# Tuning a minibinder against a hydrophobic patch on UDP-N-acetylglucosamine 2-epimerase

A patch of oily side chains offers a binder plenty to bury but few polar landmarks to steer by, so recognition depends heavily on shape. That was the problem posed by this site on the non-hydrolyzing UDP-N-acetylglucosamine 2-epimerase from Burkholderiales, whose sequence here may cover just one domain. No binding was measured: every structure and outcome below is a computed prediction.

Target sequence: MTLMPVKILIVCGTTRPEIIKLAPVYHFLWTQTWCEVRWLHTGQHQEMVDQILSCFDIAPDIVLTRAGSSLSEFSIGCRQQLDVVMDQEKWGVVIAQGDTESTFLGGLSAFYQRIPIAYVEAG

Starting minibinder, 67 residues: DLVSEIIKTMISIMAAYMSGQDDKEERKEAAELFKEPLKEVAKKLGDESLKELVEIGIQLLTSIANR

Predicted starting complex, target first:
């Protein structure tokens, strides 16, 4: 019986602290054979965010689209897309960092999908 | 210390995964599976303080497996 790697989804928003703190975790997990890691970016790519991701050698595996123009519209659209992503694969763990909207929505989607959540220490 | 934070994160991820397994035998299988990756990280880094952190992590995973 072959061992199935734990599928890990990193949910990261557009803030510099999230990217800085999650990037080392992402790169480390790529070196591990017990897991498969994917980076989910919750916001639309913008030049500045793309530059930060590039500086840390992150090419997101999944990129969500921003819905509407209000925080409420973003929250609803982001949650709907997260639910789809989390349903498409058997994710073993969702990773998030900090206290951003993206972190909250990722945690909420994982909770309702019964996927365990690991929070990276914010420092 | 970035290296110790990464190892703590590794342990946290493993613990979260195991806590999501309702079946005790599946948790025990996962615990056994995770021990070697943890030991390999400590061995590669060669730091005695990291070895103690890994041993604490293994004890935590064993405890989760036995719940």
């Amino acid at each position: 019986m072959t061992l199935m790697p734990v599928k890990i989804l990193i949910v990261c928003g557009t803030t510099r602290p999230e990217i800085i703190k999650l990037a080392p975790v992402y790169h480390f997990l790529w070196t591990q054979t017990w897991c498969e890691v994917r980076w989910l970016h919750t916001g639309q790519h913008q030049e500045m965010v793309d530059q930060i991701l590039s500086c840390f050698d992150i090419a997101p595996d999944i990129v969500l689209t921003r819905a509407g123009s209000s925080l409420s519209e973003f929250s609803i659209g982001c949650r709907q897309q997260l639910d789809v992503v989390m349903d498409q694969e058997k994710w073993g763990v969702v990773i998030a960092q900090g206290d951003t909207e993206s972190t909250f929505l990722g945690g909420l989607s994982a909770f309702y999908q019964r996927i365990p959540i690991a929070y990276v220490e914010a420092g | 210390d970035l290296v110790s934070e990464i190892i703590k994160t590794m342990i946290s991820i493993m613990a979260a995964y195991m806590s999501g397994q309702d079946d005790k035998e599946e948790r025990k299988e996962a615990a056994e599976l995770f021990k070697e990756p943890l030991k390999e990280v400590a061995k590669k880094l060669g730091d005695e303080s990291l070895k103690e952190l890994v041993e604490i992590g293994i004890q935590l995973l064993t405890s989760i497996a036995n719940r």

The site combined a helical surface (the target's P24, V25, F28 and L29), strand residues (V6, I8, V93 and I95) and loop residues (L3, Q32 and W34). The binder covered it with its first two helices. A script chose the mutations, applying each set to the best design so far. Mutated residues always belong to the binder, and the residues they touch belong to the target.

## Round 1: M14L, Y17K, L33G, P37D

M14 and P37 rested on the target's W34, Y17 on V6, G92 and V93, and L33 on L3. Together, the mutations were predicted to make binding far worse. The variant had no reliable placement on the target. Adding charges at hydrophobic contacts while stripping away a leucine side chain probably cost too much.

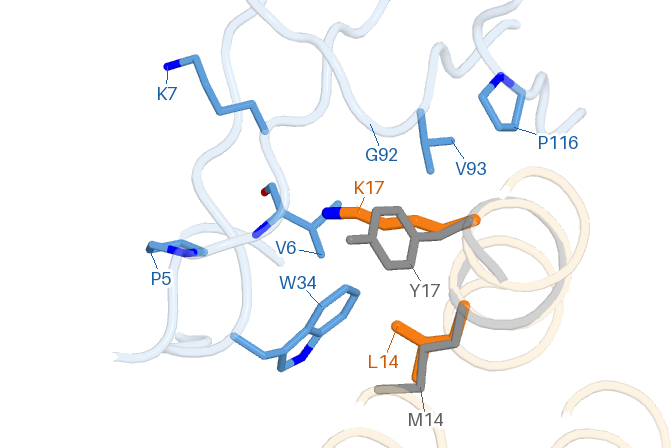
Y17K and M14L overlaid on the earlier pose near the target's V6, W34 and V93, with old side chains gray, new ones orange and target residues blue. Here and below, any dashes link polar atoms that lie close in one sampled model; the text counts only contacts that most of the models share.

## Round 2: L2W, E5A, I13L, P37I

L2 touched the target's P24, E5 grazed E121, and P37 met W34, while I13 nestled among I8, L29, W34, V93 and I95. Against the starting design, this variant ranked far lower for predicted binding. L13 no longer reached V93 or I95, and the binder's F34 lost V6, although the other mutated positions kept their partners. Leucine branches farther from the backbone than isoleucine and may have suited this hollow poorly.

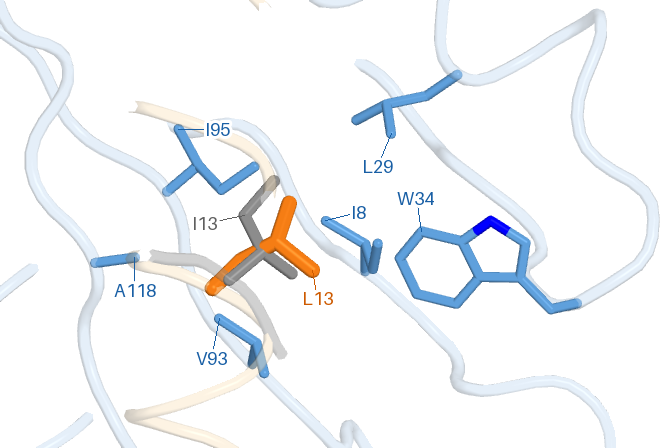
I13L among the target's I8, L29, W34, V93 and I95.

## Round 3: I6L, V41E

I6 in helix 1 and V41 in helix 2 both leaned on the target's F28. Predicted binding after these mutations was better than the starting design's. L6 spread across P24, V25 and F28, though the binder's L2 let go of P24. E41 kept the F28 contact and added a hydrogen bond to Q32, plausibly because glutamate offers both a short nonpolar stem and a polar tip. Either mutation could have supplied the gain, and both were carried forward.

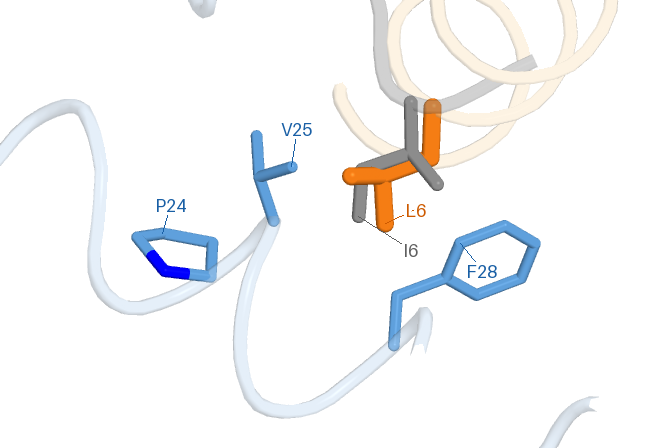
I6L beside the target's P24, V25 and F28.

## Round 4: L6P, A16V, Y17M, F34W

L6 covered the target's P24, V25 and F28, and A16 skimmed P116, I117 and A118. Y17, which now also reached L3, shared V6 with the binder's F34. In this variant, modelled recognition was far poorer. V16 and M17 found hydrophobic partners, but P6 held only F28 and the new tryptophan made no lasting contact. The binder's T9 also lost V25, and I13 lost V93. Proline may have distorted helix 1.

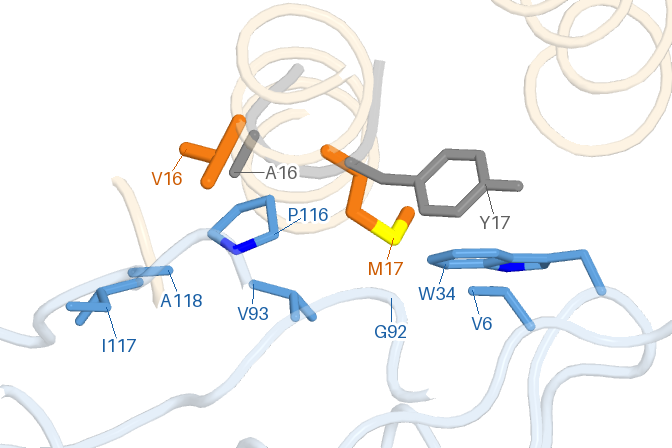
Y17M and A16V near the target's V6, V93, P116 and A118.

## Round 5: Y17F, E26D, F34M, E41D

Y17 lay against the target's L3, V6, G92 and V93, and F34 against V6 and W34. E41 met F28 and Q32, while E26 had no regular partner. With the mutations in place, predicted binding was about the same, so round 3's design stayed. F17 kept all of tyrosine's contacts, suggesting that the hydroxyl was dispensable. M34 touched M4 and W34, and the shorter D41 kept the Q32 hydrogen bond but lost F28, which the binder's I7 picked up.

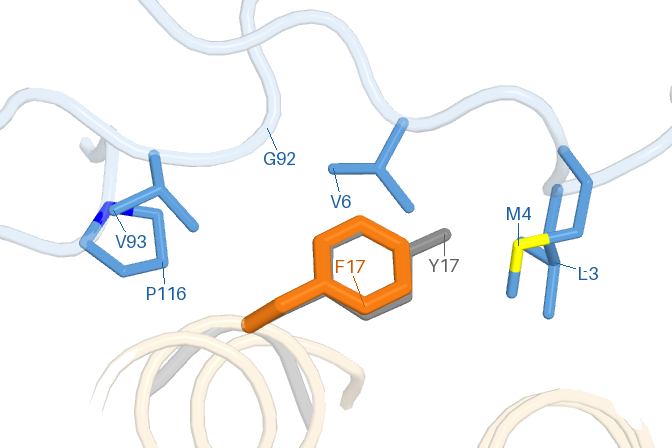
Y17F against the target's L3, V6, G92 and V93.

## Round 6: T9A, A16E, Y17T, E26F

T9 sat on the target's V25, A16 lay close to P116 through A118, and Y17 covered the patch around V93. E26 was free. The computed verdict on this set was strongly unfavorable. No dependable complex emerged, perhaps because threonine could not replace an aromatic ring and glutamate brought charge to a nonpolar edge.

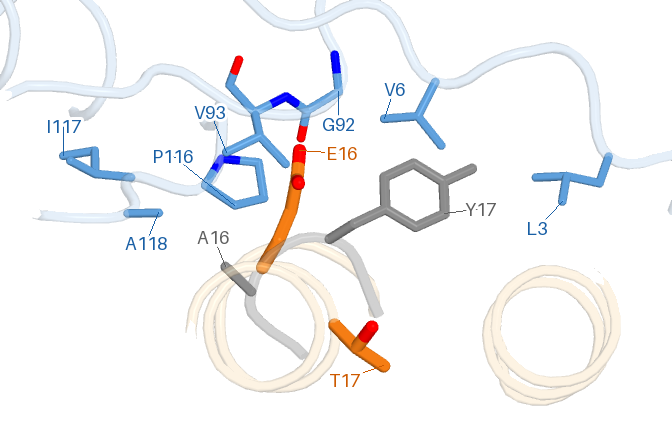
Y17T and A16E superimposed on the earlier pose near the target's V6, V93 and P116.

## Round 7: E25A, L33E

In helix 2, E25 had no consistent target contact and L33 touched L3. The pair was predicted to make no real difference to binding, and was not kept. E33 still lay against L3, reached M1, and hydrogen-bonded to T2, including its backbone. Those bonds may only have repaid the cost of drawing a carboxylate away from water.

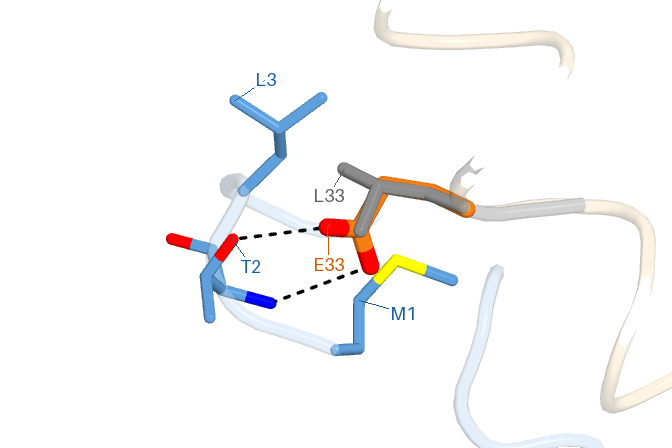
L33E beside the target's M1, T2 and L3.

## Round 8: M14L, G20L

M14 lay on the target's W34, and G20 just brushed P116. Compared with the best design so far, the variant ranked far lower for predicted binding. Its position on the target was uncertain. Branched leucine may not follow the tryptophan ring as flexible methionine can, or there may have been no room for a side chain at position 20.

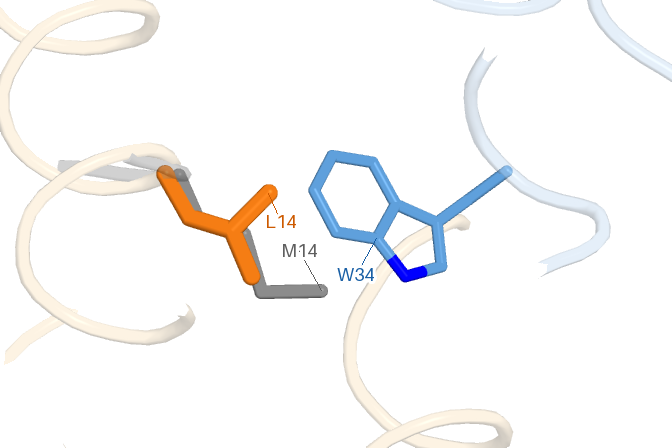
M14L next to the target's W34.

## Round 9: S19K, E29K, P37A, G46A

E29 touched the target's M1 and P37 touched W34, whereas S19 and G46 had no steady partners. Predicted binding was on par with the best design so far, which stayed. K29 only grazed L3, A37 still met W34, and the binder's L33 gained a contact with that ring. Position 37 evidently did not require proline, and the charge at position 29 seemed to matter little.

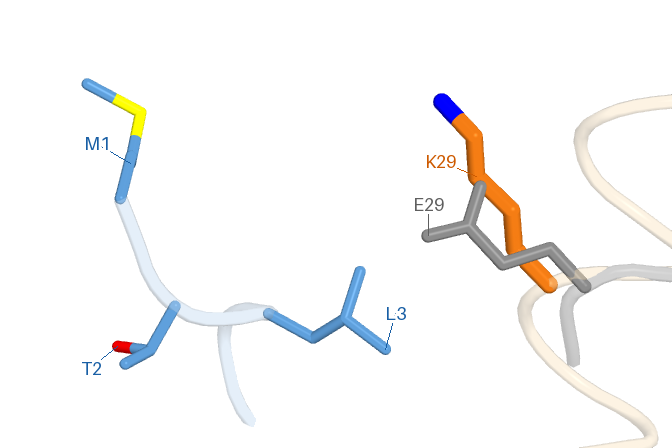
E29K near the target's M1, T2 and L3.

## Round 10: T9I, E29A

T9 rested on the target's V25, and E29 on M1. In this variant, modelled recognition was intact but no better, so neither mutation was kept. I9 held V25 and added V120, while A29 touched L3. Isoleucine shares threonine's branching near the backbone, which may explain the easy fit, but the extra contact brought no evident gain.

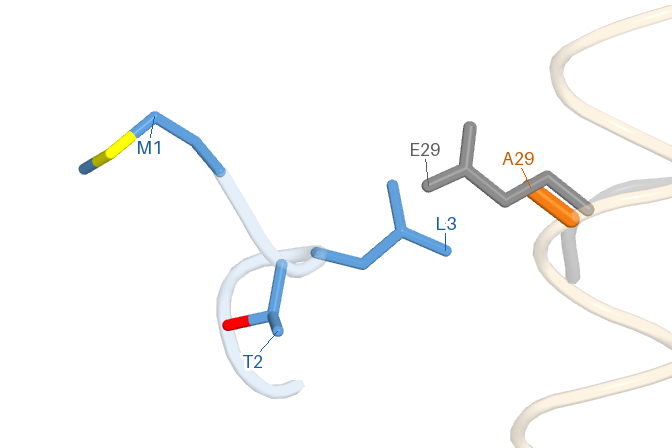
E29A alongside the target's M1, T2 and L3.

## Round 11: L33I, F34Y

L33 touched the target's L3, and F34 bridged V6 and W34. With these mutations, predicted binding was weaker than for the best design so far. I33 kept L3, but Y34 held only W34. The added hydroxyl may have been unwelcome beside V6, although a cost from isoleucine could not be excluded.

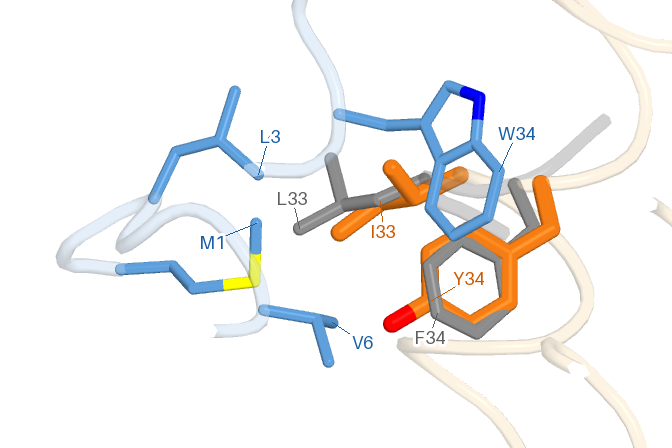
F34Y and L33I near the target's L3, V6 and W34.

## Round 12: L6I, E29V

L6 spanned the target's P24, V25 and F28, while E29 met M1. The predicted effect of this pair was unfavorable. I6 fell back to F28 alone, and V29 scarcely reached L3. Since position 29 had accepted lysine and alanine, the loss of leucine's reach was the likelier cause, consistent with round 3.

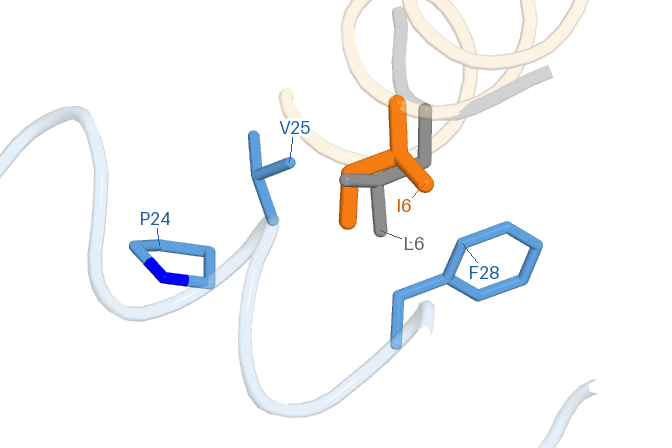
L6I facing the target's P24, V25 and F28.

## Round 13: A16S, Y17L, F34D, E41D

A16 bordered the target's P116, Y17 and F34 both touched V6, and E41 met F28 and Q32. These mutations were predicted to make the design bind far worse. It found no convincing pose. D41 had been tolerated in round 5, so suspicion fell mainly on removing both aromatic rings, one in exchange for a charge.

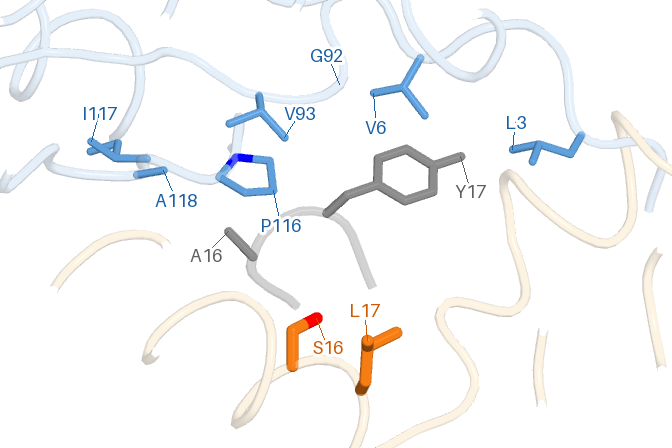
Y17L and A16S laid over the earlier pose near the target's V6, V93 and P116.

## Round 14: L6R, M14I, Y17S, E29D

L6 sat on the target's helical surface, M14 on W34, Y17 around V93, and E29 on M1. For predicted binding, the variant ranked far below the best design so far. The model could not place it with confidence. Arginine and serine probably left much of the hydrophobic site without suitable partners.

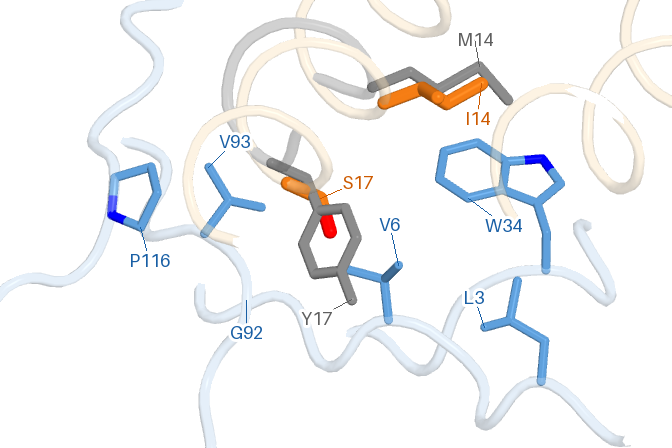
Y17S and M14I near the target's V6, W34 and V93.

## Round 15: I13Q, Y17W, E29A, F34Y

I13 filled the hollow by the target's I95, Y17 and F34 shared V6, and E29 touched M1. Predicted binding after these mutations was far worse than before. No trustworthy pose was found. Burying glutamine's polar amide was a plausible cause, but tryptophan's bulk could have contributed, and F34Y had already appeared in a weaker variant.

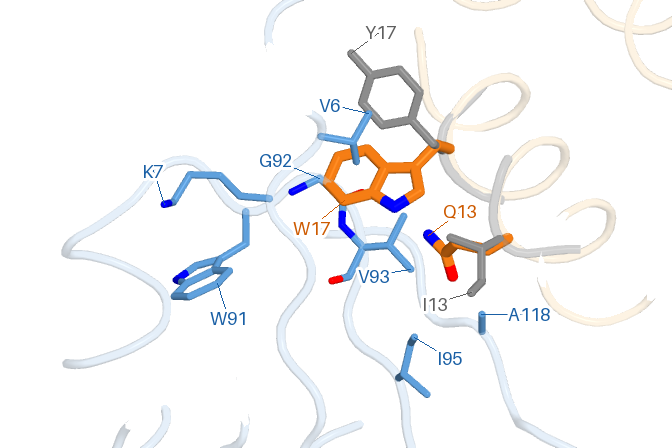
I13Q and Y17W overlaid on the earlier pose near the target's V6, V93 and I95.

## Round 16: M14P, R67Q

M14 contacted the target's W34, while R67, at the binder's C-terminus, had no stable partner. Modelled recognition in this variant was far poorer. It did not dock reliably. Proline lacks the backbone NH that a helix uses for hydrogen bonding, so M14P likely disrupted helix 1 as well as removing the methionine contact.

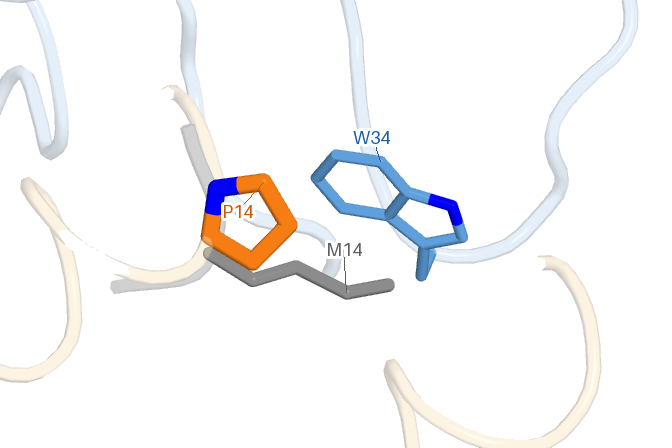
M14P beside the target's W34.

## Round 17: T9K, M10W, M14L, E29Y

T9 touched the target's V25, M10 lay against F28 and W34, M14 met W34, and E29 met M1. With this set in place, predicted binding was far weaker. The complex had no well-defined arrangement. Lysine beside a valine and a bulky tryptophan between aromatic rings were both plausible problems, and M14L remained a suspect.

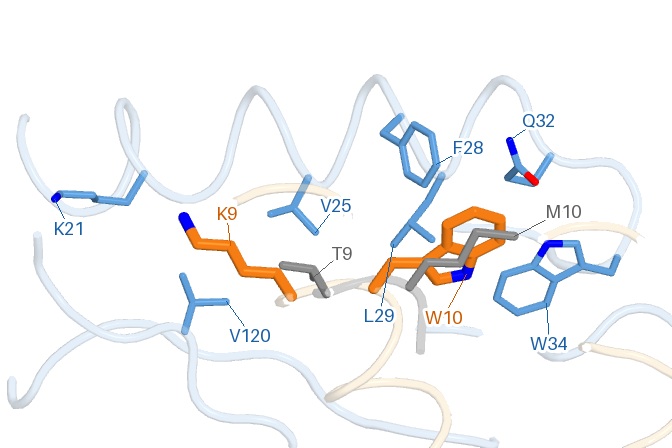
M10W and T9K near the target's V25, F28 and W34.

## Round 18: I13A, E26P, A30I, F34M

I13 occupied its hydrophobic hollow and F34 touched the target's V6 and W34, while E26 and A30 made no persistent contacts. The computed effect was strongly unfavorable. No credible pose resulted. Alanine would have left a cavity at the center of the interface, and proline may have unsettled helix 2.

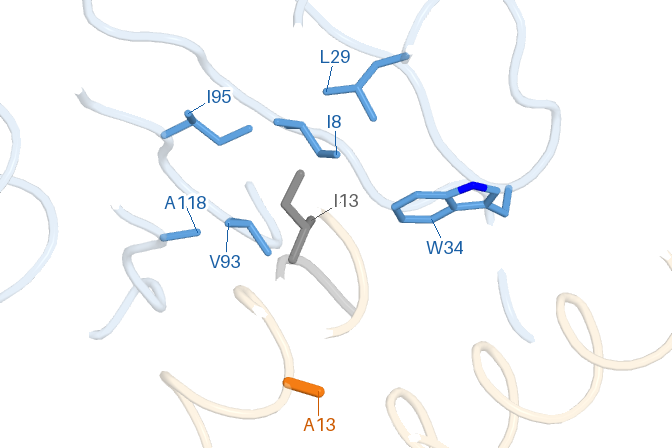
I13A superimposed on the earlier pose among the target's I8, L29, V93 and I95.

## Round 19: V3M, A30I, L33E, I58E

L33 touched the target's L3, while V3, A30 and I58, one in each helix, had no steady partners. The mutations were predicted to make the design bind better, and all were kept. I30 now packed against L3, E33 lay against T2 and L3, the binder's M3 grazed F28, and E58 remained uninvolved. Since L33E had brought no gain in round 7, the new packing from I30 was an attractive explanation, though it was never tested alone.

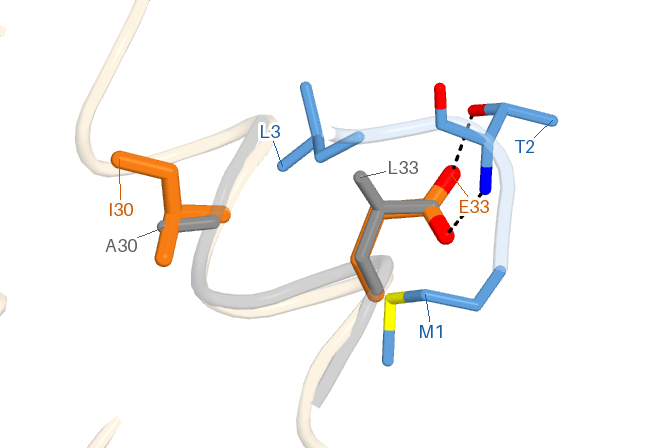
L33E and A30I beside the target's M1, T2 and L3.

## What this target wants from a binder

The best design overall came from round 19 and carried V3M, I6L, A30I, L33E, V41E and I58E. Its predicted binding was far better than the starting design's, with a confidently modelled interface.

Final sequence: DLMSELIKTMISIMAAYMSGQDDKEERKEIAEEFKEPLKEEAKKLGDESLKELVEIGEQLLTSIANR

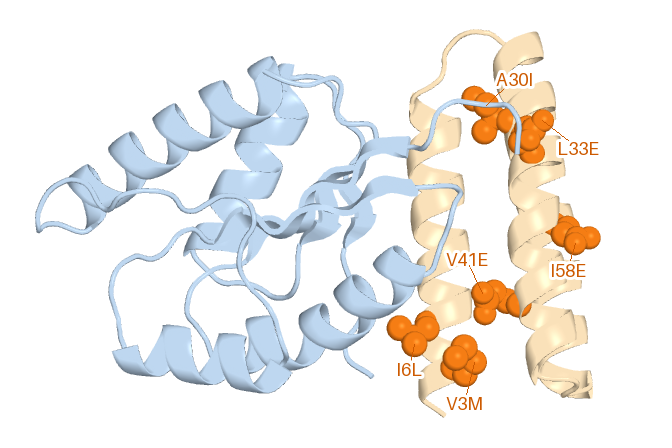
The final complex, with the target pale blue, the binder pale orange and side chains that differ from the start as orange spheres.

The predictions favor a hydrophobic stripe along helix 1. That means leucine at position 6 for the target's P24, V25 and F28, threonine or isoleucine at 9 for V25, and isoleucine at 13 for the hollow by V93 and I95. It also means methionines at 10 and 14 against W34, and tyrosine or phenylalanine at 17 over V6, G92 and V93. Every variant that altered position 13 or 14 fared far worse, although other mutations always came along.

On helix 2, the predictions favor phenylalanine at 34, with methionine tolerated in one combination, and proline or alanine at 37, all facing the target's W34. Isoleucine at 30 can cover L3. Acidic side chains fit at the rim, at 33 beside T2 and at 41 within hydrogen-bonding reach of Q32, while position 29 appears fairly permissive.

The predictions argue against charged, polar or much smaller replacements in the hydrophobic center, and against new prolines within the helices. Even swaps between leucine and isoleucine deserve care, because this site appears to select for shape as well as hydrophobicity.